# Refining a nanobody against the ribonuclease VapC

VapC is a bacterial ribonuclease, the toxin of a toxin–antitoxin pair. The binder was a 121-residue nanobody, numbered here sequentially rather than by an antibody scheme.

Target sequence, possibly a single domain: MLVDTDILIDYLRGNSHAVHYLETNVNLISISSVTVAELFQGVREGEERTRLSTTLSAFTVLPLTEEIAQTAGLYRRDFRSSIGCGLADCMIAATASHHNLELVTLNAKHFGMLPNVTIPYSKG

Starting nanobody: QVQLVESGGGLVQAGDSLRLSCAASGLTSSNYAMGWFRQAPGREREFVASIRRNGFAAYGTDSVKGRFAISRDNAKNTMYLQMNSLKPEDTAVYYCAAFVNPPGRPAQTYWGQGTQVTVSS

Here is the predicted structure of the unmutated complex.
């Protein structure tokens, strides 16, 4: 499965649903390089950065290749009127497509180009 | 060979309803997303709605979401778009698309030939 950034944010904040879901499935989890970038853009230097790196080492990180980037650009072009489907979402979607992975996210409406999307828990 | 065939377009008056259909053939499973896109004269193609195998729908704008409803019959590999309260601004060629992720192959998008919807004021 490919896990979206929103699930990982909940996990890092100790949300019980996210913790249960990810720890039950830990050997099956991949994340996009785009998710890594989104998490690190907000990290504070020192202990927080070290803990983030350690946490992410438990997951398979999938690279943003030129082929994936091309697909993401085409997704953004075709879905340009879709509310919330930004370029970062399109890059995550293209990663899931390239690797034929189920996407796990709380924002399933952002991924109308993906056939396999799971919402693992409801917010709140 | 994958084929998508749209039907149900036509000429209607503002306020009327139409139901579009898209029949898919040549796909080896139902595990693909389907969507409707439209292109008005002189405008870029725009996303209208999409639907997954499990029935989860996404819409391009709130105006469309309030008036249009997408649905899917997996047994028939057919997608529908119910269009209510049509406005002249809905005039466009409506295209069906299928988004397919075959195992061990690149993701593929298939397009239909389009069906004309014309809404007169």
């Amino acid at each position: 499965m490919l896990v979206d950034t929103d699930i990982l944010i909940d996990y890092l904040r100790g949300n019980s649903h996210a913790v249960h879901y990810l720890e039950t499935n830990v050997n099956l989890i991949s994340i996009s390089s785009v998710t890594v970038a989104e998490l690190f853009q907000g990290v504070r230097e020192g202990e927080e950065r070290t803990r983030l790196s350690t946490t992410l080492s438990a997951f398979t990180v999938l690279p943003l290749t030129e082929e994936i980037a091309q697909t993401a650009g085409l997704y953004r072009r075709d879905f340009r009127s879709s509310i919330g489907c930004g370029l970062a979402d399109c890059m995550i979607a293209a990663t899931a497509s390239h690797h034929n992975l189920e996407l796990v996210t709380l924002n399933a409406k952002h991924f109308g180009m993906l056939p396999n999307v799971t919402i693992p828990y409801s917010k709140g | 060979q994958v084929q998508l065939v749209e039907s149900g377009g036509g000429l209607v008056q503002a306020g009327d309803s139409l139901r579009l259909s898209c029949a898919a053939s040549g796909l080896t499973s139902s595990n693909y997303a389907m969507g409707w896109f439209r292109q008005a004269p002189g405008r870029e193609r725009e996303f209208v709605a999409s639907i997954r195998r499990n029935g989860f729908a996404a819409y391009g704008t709130d105006s469309v979401k309030g008036r249009f409803a997408i649905s899917r019959d997996n047994a028939k590999n057919t997608m529908y778009l119910q269009m209510n309260s049509l406005k002249p601004e809905d005039t466009a060629v409506y295209y069906c698309a299928a988004f397919v992720n075959p195992p061990g192959r690149p993701a593929q998008t298939y397009w239909g030939q389009g069906t004309q919807v014309t809404v007169s004021s």

The site on VapC combined helical residues, including Asp78, Phe79, Ser97 and Lys109, with loops at Arg80–Ile83 and Gly112–Val117. All three of the nanobody's CDR loops and part of its framework faced this surface.

Every structure and effect on binding below came from calculation, with no laboratory measurement. Each design was built from, and compared with, the parent sequence, meaning the best one up to that point.

## Asn31→Ser and Phe99→Asn

The binder's Asn31, in CDR1, hydrogen-bonded to target Asn116, while Phe99, in CDR3, lay against target Phe79 and Met113. Substituting both was predicted to diminish binding sharply, and the nanobody could no longer be placed reliably. Trading an aromatic ring for a small amide may have removed important hydrophobic contact, though neither change was tested alone.

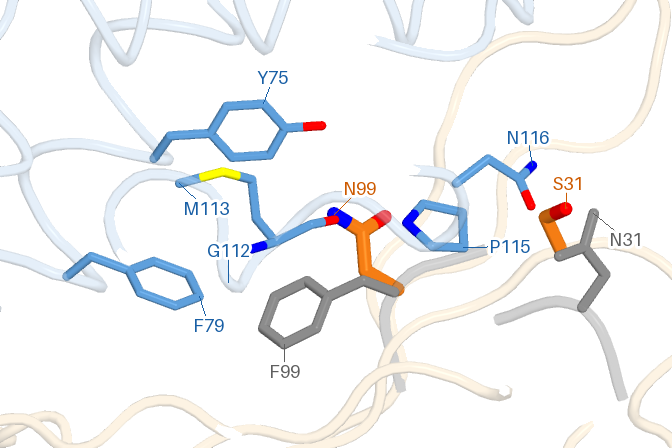
Phe99→Asn and Asn31→Ser, overlaid on the parent's pose near target Phe79, Met113 and Asn116, with old side chains gray, new ones orange and target residues blue. These views use one predicted model apiece and draw its polar contacts as dashes; a bond that most other predictions lack is treated as absent in the text.

## Asn31→Ile and Ala107→Gly

This design changed the binder's Asn31, the partner of target Asn116, along with CDR3's Ala107, which grazed target Tyr75 and Ser97. It was expected to hurt badly, and no dependable binding mode emerged. Isoleucine has no side-chain hydrogen bond to offer, and glycine can loosen a loop, so either could have contributed.

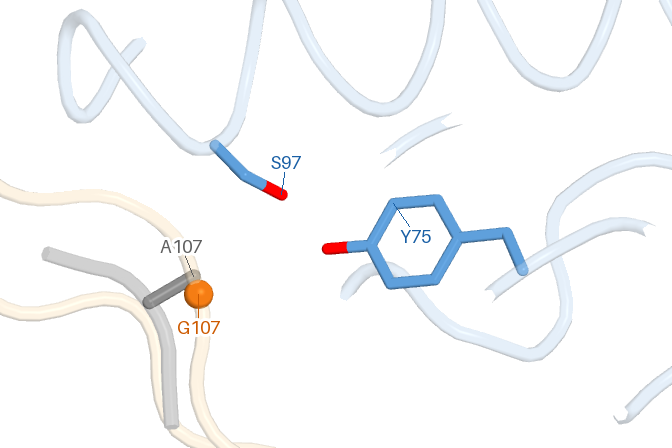
Ala107→Gly, overlaid on the parent's pose beside target Tyr75 and Ser97.

## Asn31→Arg and Tyr32→Pro

In CDR1, Asn31 bonded to target Asn116 and its neighbor Tyr32 brushed target Pro115. Binding was predicted to diminish greatly with both replaced, and the complex became uncertain. Arginine may have been too long for the space, or proline may have distorted the loop.

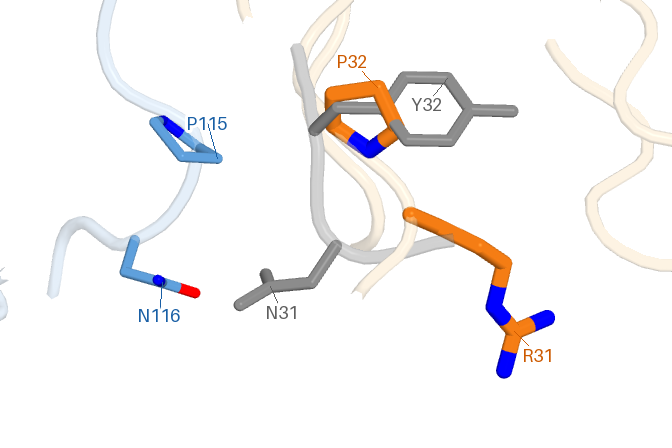
Asn31→Arg and Tyr32→Pro, overlaid on the parent's pose near target Pro115 and Asn116.

## Ser50→Ala and Ala107→Val

The binder's Ser50, in CDR2, sat against target Gly112 and hydrogen-bonded to its backbone, while Ala107 lightly touched target Tyr75 and Ser97. These substitutions were expected to hurt severely, leaving no trustworthy placement. Alanine lacks the hydroxyl that made the bond, a plausible cost, but the bulkier valine could also have mattered.

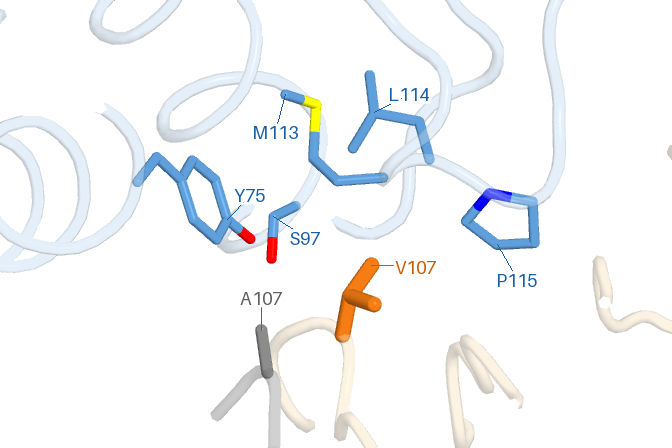
Ala107→Val with target Tyr75, Ser97 and Met113.

## Ala33→Thr and Asn101→Glu

CDR1's Ala33 skimmed the target loop from Gly112 to Pro115. CDR3's Asn101 hydrogen-bonded to target Ser97 and rested on it and Pro115. Changing both was predicted to diminish binding steeply, with the pose left unresolved. Glutamate may have fitted poorly where a shorter, neutral amide had been, and threonine added bulk close to the target.

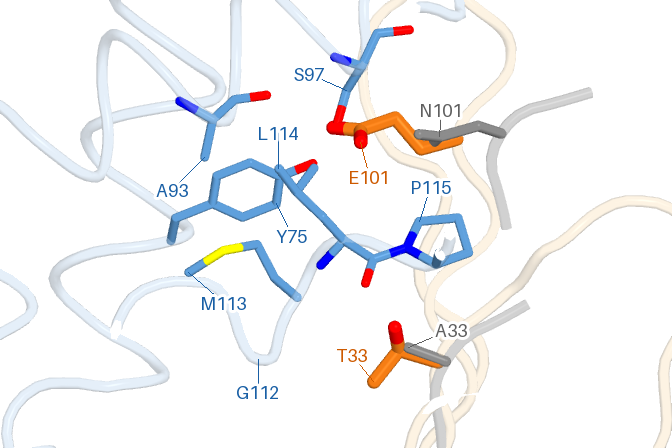
Asn101→Glu and Ala33→Thr, overlaid on the parent's pose near target Ser97, Leu114 and Pro115.

## Phe56→Ile and Ala107→Arg

CDR2's Phe56 leaned on target Ala108 and Lys109, and the binder's Ala107 lay at the edge of target Tyr75 and Ser97. The pair was expected to hurt considerably, and gave no credible complex. Arginine may have crowded the space beside the target's helices, although Ala107 was never changed by itself.

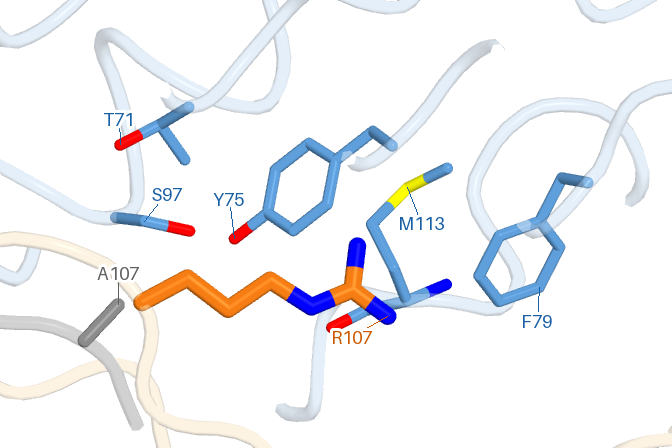
Ala107→Arg, overlaid on the parent's pose near target Thr71, Tyr75 and Ser97.

## Asn54→Asp and Arg105→Gly

Neither Asn54 in CDR2 nor Arg105 in CDR3 had a lasting contact with VapC. Replacing them was predicted to boost binding, and this design became the parent sequence. The new residues made no persistent contacts either, so direct interactions did not explain the gain. A more negative overall charge or altered loop shapes might have been responsible.

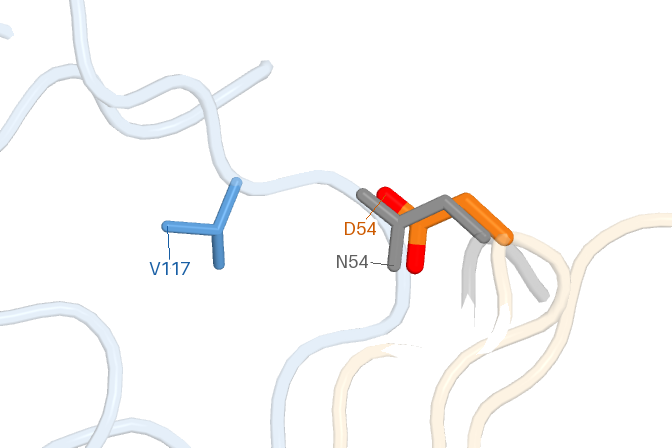
Asn54→Asp with target Val117.

## Asn31→Ser and Ala33→Thr

In the new parent, Asn31 still bonded to target Asn116, and Ala33 rested on target Pro115. Substituting these CDR1 residues was expected to hurt, so the parent was kept.

Ser31 preserved the bond to Asn116, and Thr33 formed one with the backbone of target Leu114. However, the binder's Ser50 lost its packing against target Gly112, and its Arg52 lost hydrogen bonds to the backbone of target Ala108 and Phe111. The larger threonine may have displaced the interface, gaining a bond at its neighbors' expense.

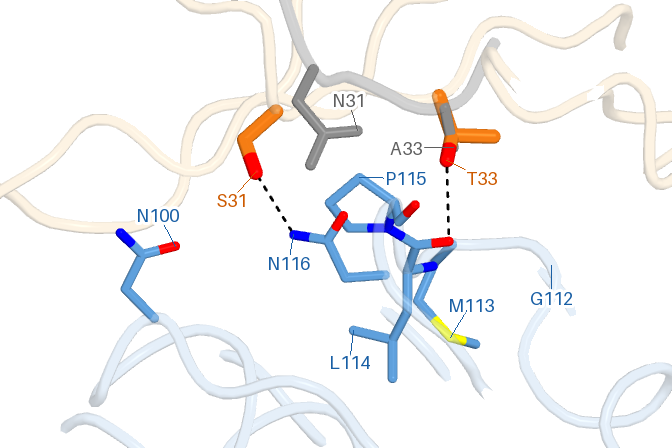
Ala33→Thr and Asn31→Ser with target Leu114, Pro115 and Asn116.

## Ser50→Arg and Phe99→Tyr

The binder's Ser50 lay against target Gly112, and its Phe99 against target Phe79 and Met113. Enlarging both was predicted to diminish binding drastically, and no reliable pose remained. Arginine probably needed more room than was available, while tyrosine may have pushed a hydroxyl into nonpolar surroundings.

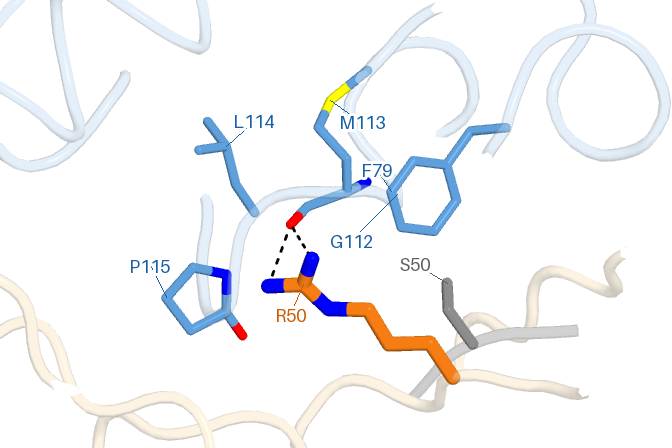
Ser50→Arg with target Phe79, Gly112 and Met113.

## Asn31→His and Ala58→Tyr

Here the binder's Asn31, bonded to target Asn116, changed together with CDR2's Ala58, which contacted target Lys109. This was expected to hurt greatly, and the nanobody's position became doubtful. Both substitutions introduced rings, either of which might have been too bulky.

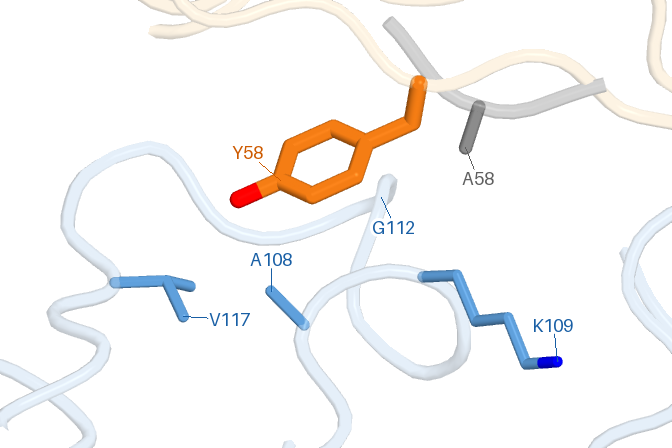
Ala58→Tyr with target Ala108, Lys109 and Gly112.

## Phe56→Glu

The binder's Phe56 had been lying against target Ala108 and Lys109. Glutamate in its place was predicted to leave binding about the same, and was not adopted. It made only glancing contact with target Ala108, Val117 and Ile119, with no salt bridge to Lys109. The aromatic ring apparently contributed little.

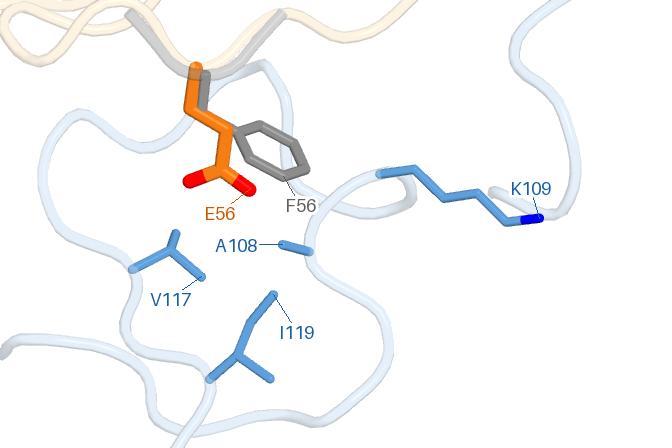
Phe56→Glu with target Ala108, Lys109, Val117 and Ile119.

## Tyr32→Arg and Ala58→Pro

The binder's Tyr32 just reached target Pro115, and its Ala58 touched target Lys109. A large loss of binding was predicted when both changed, with no convincing arrangement of the two proteins. Proline may have strained the CDR2 backbone, or CDR1 may have depended on tyrosine for its shape.

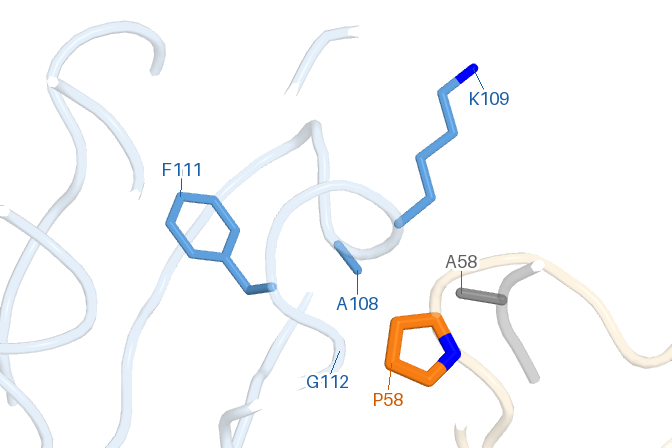
Ala58→Pro, overlaid on the parent's pose near target Lys109, Phe111 and Gly112.

## Ala58→Val

The binder's Ala58, with its methyl group against target Lys109, was changed alone. Valine was expected to help, and joined Asp54 and Gly105 in the parent sequence. It kept the Lys109 contact and also reached target Gly112, although the binder's Phe56 slipped off Lys109. A modest increase in nonpolar volume probably filled a shallow gap.

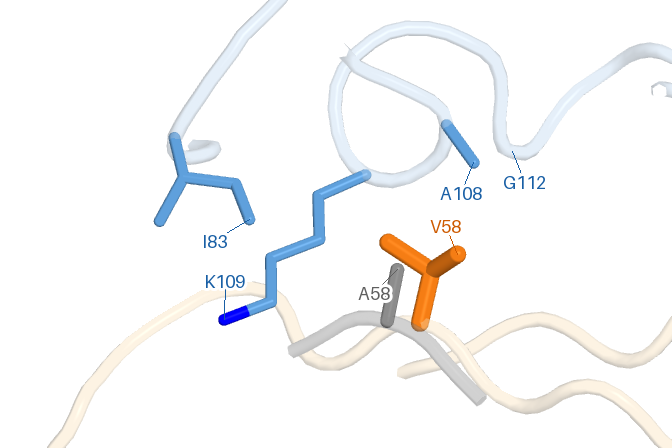
Ala58→Val with target Ile83, Lys109 and Gly112.

## Arg52→Leu and Pro106→Arg

CDR2's Arg52 hydrogen-bonded to the backbone of target Ala108, Phe111 and Leu114, and lay along Leu114, Pro115 and Val117. CDR3's Pro106 grazed target Glu67. Replacing both was predicted to diminish binding heavily, and the complex could not be modelled with confidence. A wholly nonpolar leucine may have suited this backbone-lined spot poorly, or losing proline may have unsettled CDR3.

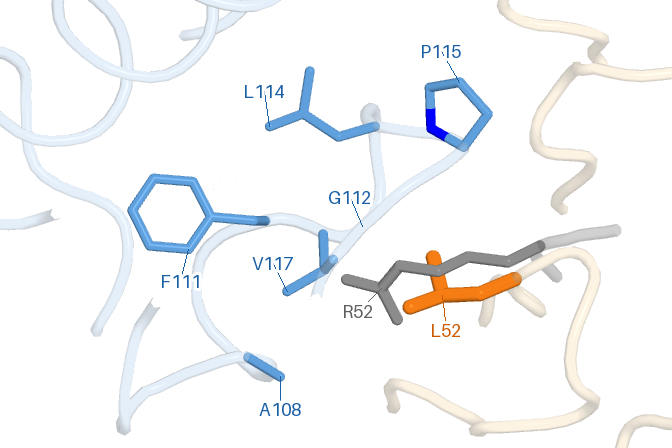
Arg52→Leu with target Ala108, Phe111, Leu114 and Val117.

## Arg52→Asn and Phe56→Glu

The binder's Arg52 still held those backbone bonds, while Phe56 now rested only on target Ala108. Together the substitutions were predicted to boost binding, and both entered the parent sequence.

Asn52 settled against target Pro115 and Asn116, and Glu56 merely brushed Val117. The binder's Arg53 gained a backbone-to-backbone hydrogen bond with Pro115 and contact with Asn116, and its Ala33 met target Met113. Its Phe47, meanwhile, lost contact with target Ser81 and Ser82.

The shorter asparagine may have let CDR2 approach the target loop more closely, making up for arginine's lost bonds. Glu56 had been neutral in an earlier parent, which pointed toward Asn52, but Asn52 was never tested alone.

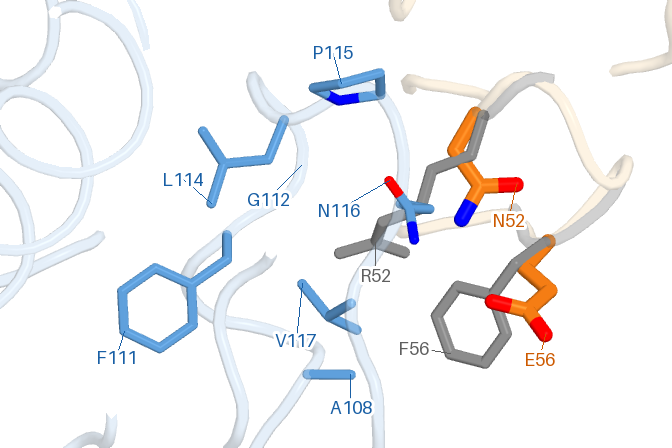
Arg52→Asn and Phe56→Glu with target Ala108, Pro115, Asn116 and Val117.

## Ser50→Tyr and Arg53→Asn

The binder's Ser50 hydrogen-bonded to the backbone of target Gly112, while Arg53 bonded to target Pro115 and leaned on Asn116. Changing both was expected to hurt badly, and no pose was dependable. Tyrosine was probably too large beside Gly112. Asparagine could in principle keep a backbone bond, though it might have lost side-chain contact.

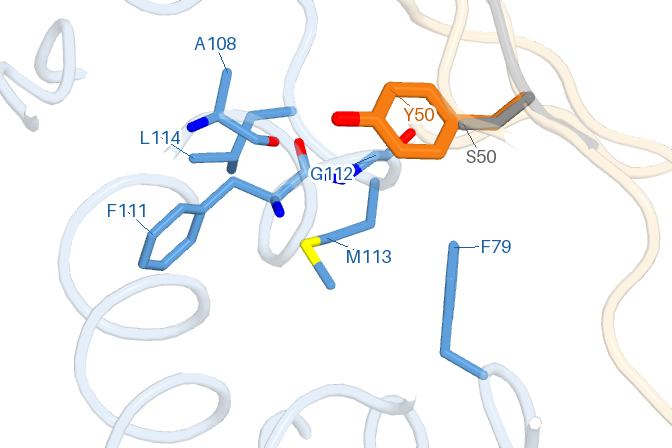
Ser50→Tyr, overlaid on the parent's pose near target Phe79, Gly112 and Met113.

## Ser50→Thr

This design altered only the binder's Ser50, the partner of target Gly112. Binding was predicted to stay essentially unchanged, and the parent stood. Threonine retained the hydrogen bond and added contact with target Phe79. In the framework, Phe47 regained its contacts with target Ser81 and Ser82, while Gly60 lost its backbone bond to Ser81. Either small hydroxyl-bearing residue seemed adequate.

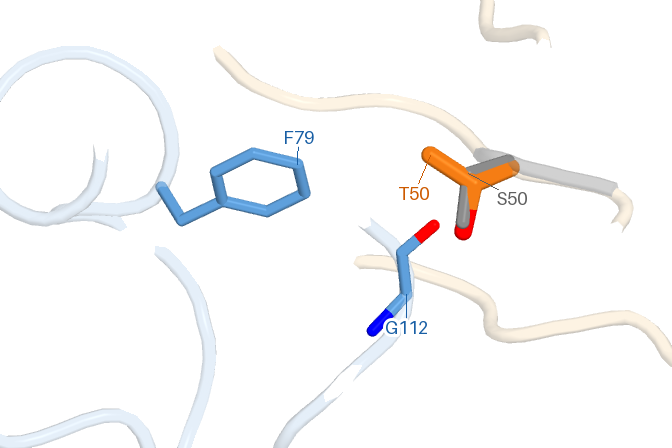
Ser50→Thr with target Phe79 and Gly112.

## Phe99→Met

The ring of the binder's Phe99 sat against target Phe79 and Met113. Methionine was expected to hurt, and was not carried forward. It made only faint contact with target Phe79, Gly112 and Met113, and the binder's Asn52 lost contact with target Asn116. A flexible chain, although hydrophobic, probably covered this patch less well than a flat ring.

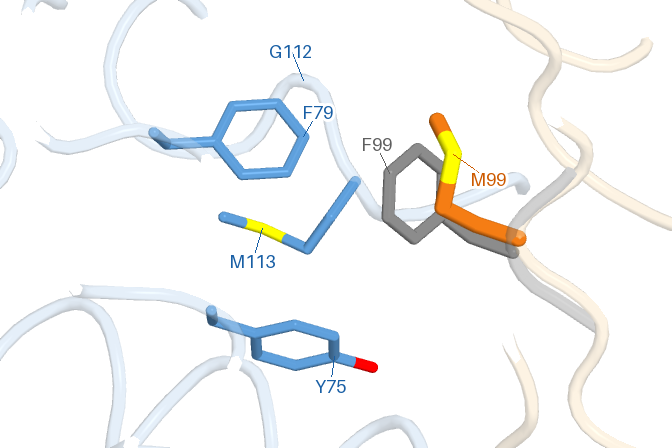
Phe99→Met with target Tyr75, Phe79, Gly112 and Met113.

## The resulting nanobody

The best design carried Arg52→Asn, Asn54→Asp, Phe56→Glu, Ala58→Val and Arg105→Gly. It was predicted to bind far better than the starting nanobody, with moderate confidence in the modelled interface.

Final sequence: QVQLVESGGGLVQAGDSLRLSCAASGLTSSNYAMGWFRQAPGREREFVASINRDGEAVYGTDSVKGRFAISRDNAKNTMYLQMNSLKPEDTAVYYCAAFVNPPGGPAQTYWGQGTQVTVSS

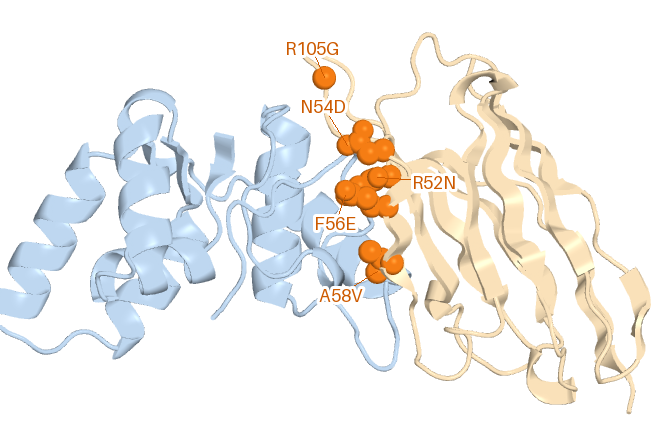
The final complex, with VapC pale blue, the nanobody pale orange and the side chains that differ from the start as orange spheres.

## What VapC wants from a binder

The predictions favored aromatic cover around target Asp78, Phe79 and Met113. The binder's Phe99 was the best residue tried at its position, supported by framework Phe37, Phe47 and Trp111. Nearby, its Glu44 and Arg45 formed salt bridges with target Arg80 and Asp78, although Arg45 also lay near the like-charged Arg77. These framework positions were never varied.

Along the target's Lys109–Asn116 stretch, the models favored compact side chains on the binder: serine or threonine at 50 to bond with Gly112, valine at 58 against Lys109 and Gly112, and alanine at 33. Asparagine at 52, introduced with Glu56, accompanied a backbone bond between binder Arg53 and target Pro115. Binder Asn101 supplied a neutral hydrogen-bonding partner for target Ser97. Position 56 needed no ring, and Asp54 with Gly105 was favored despite lacking stable contacts.

The predictions argued against giving up Phe99. More tentatively, since the substitutions came in pairs, they disfavored bulky residues at 50 or 58, proline at 32 or 58, leucine at 52, glutamate at 101 and changes to Ala107. Position 31 kept its bond to target Asn116 as asparagine or serine, whereas designs with larger or nonpolar residues there fared poorly. An added contact did not guarantee a predicted gain, so each substitution is best judged by its effect on the whole interface.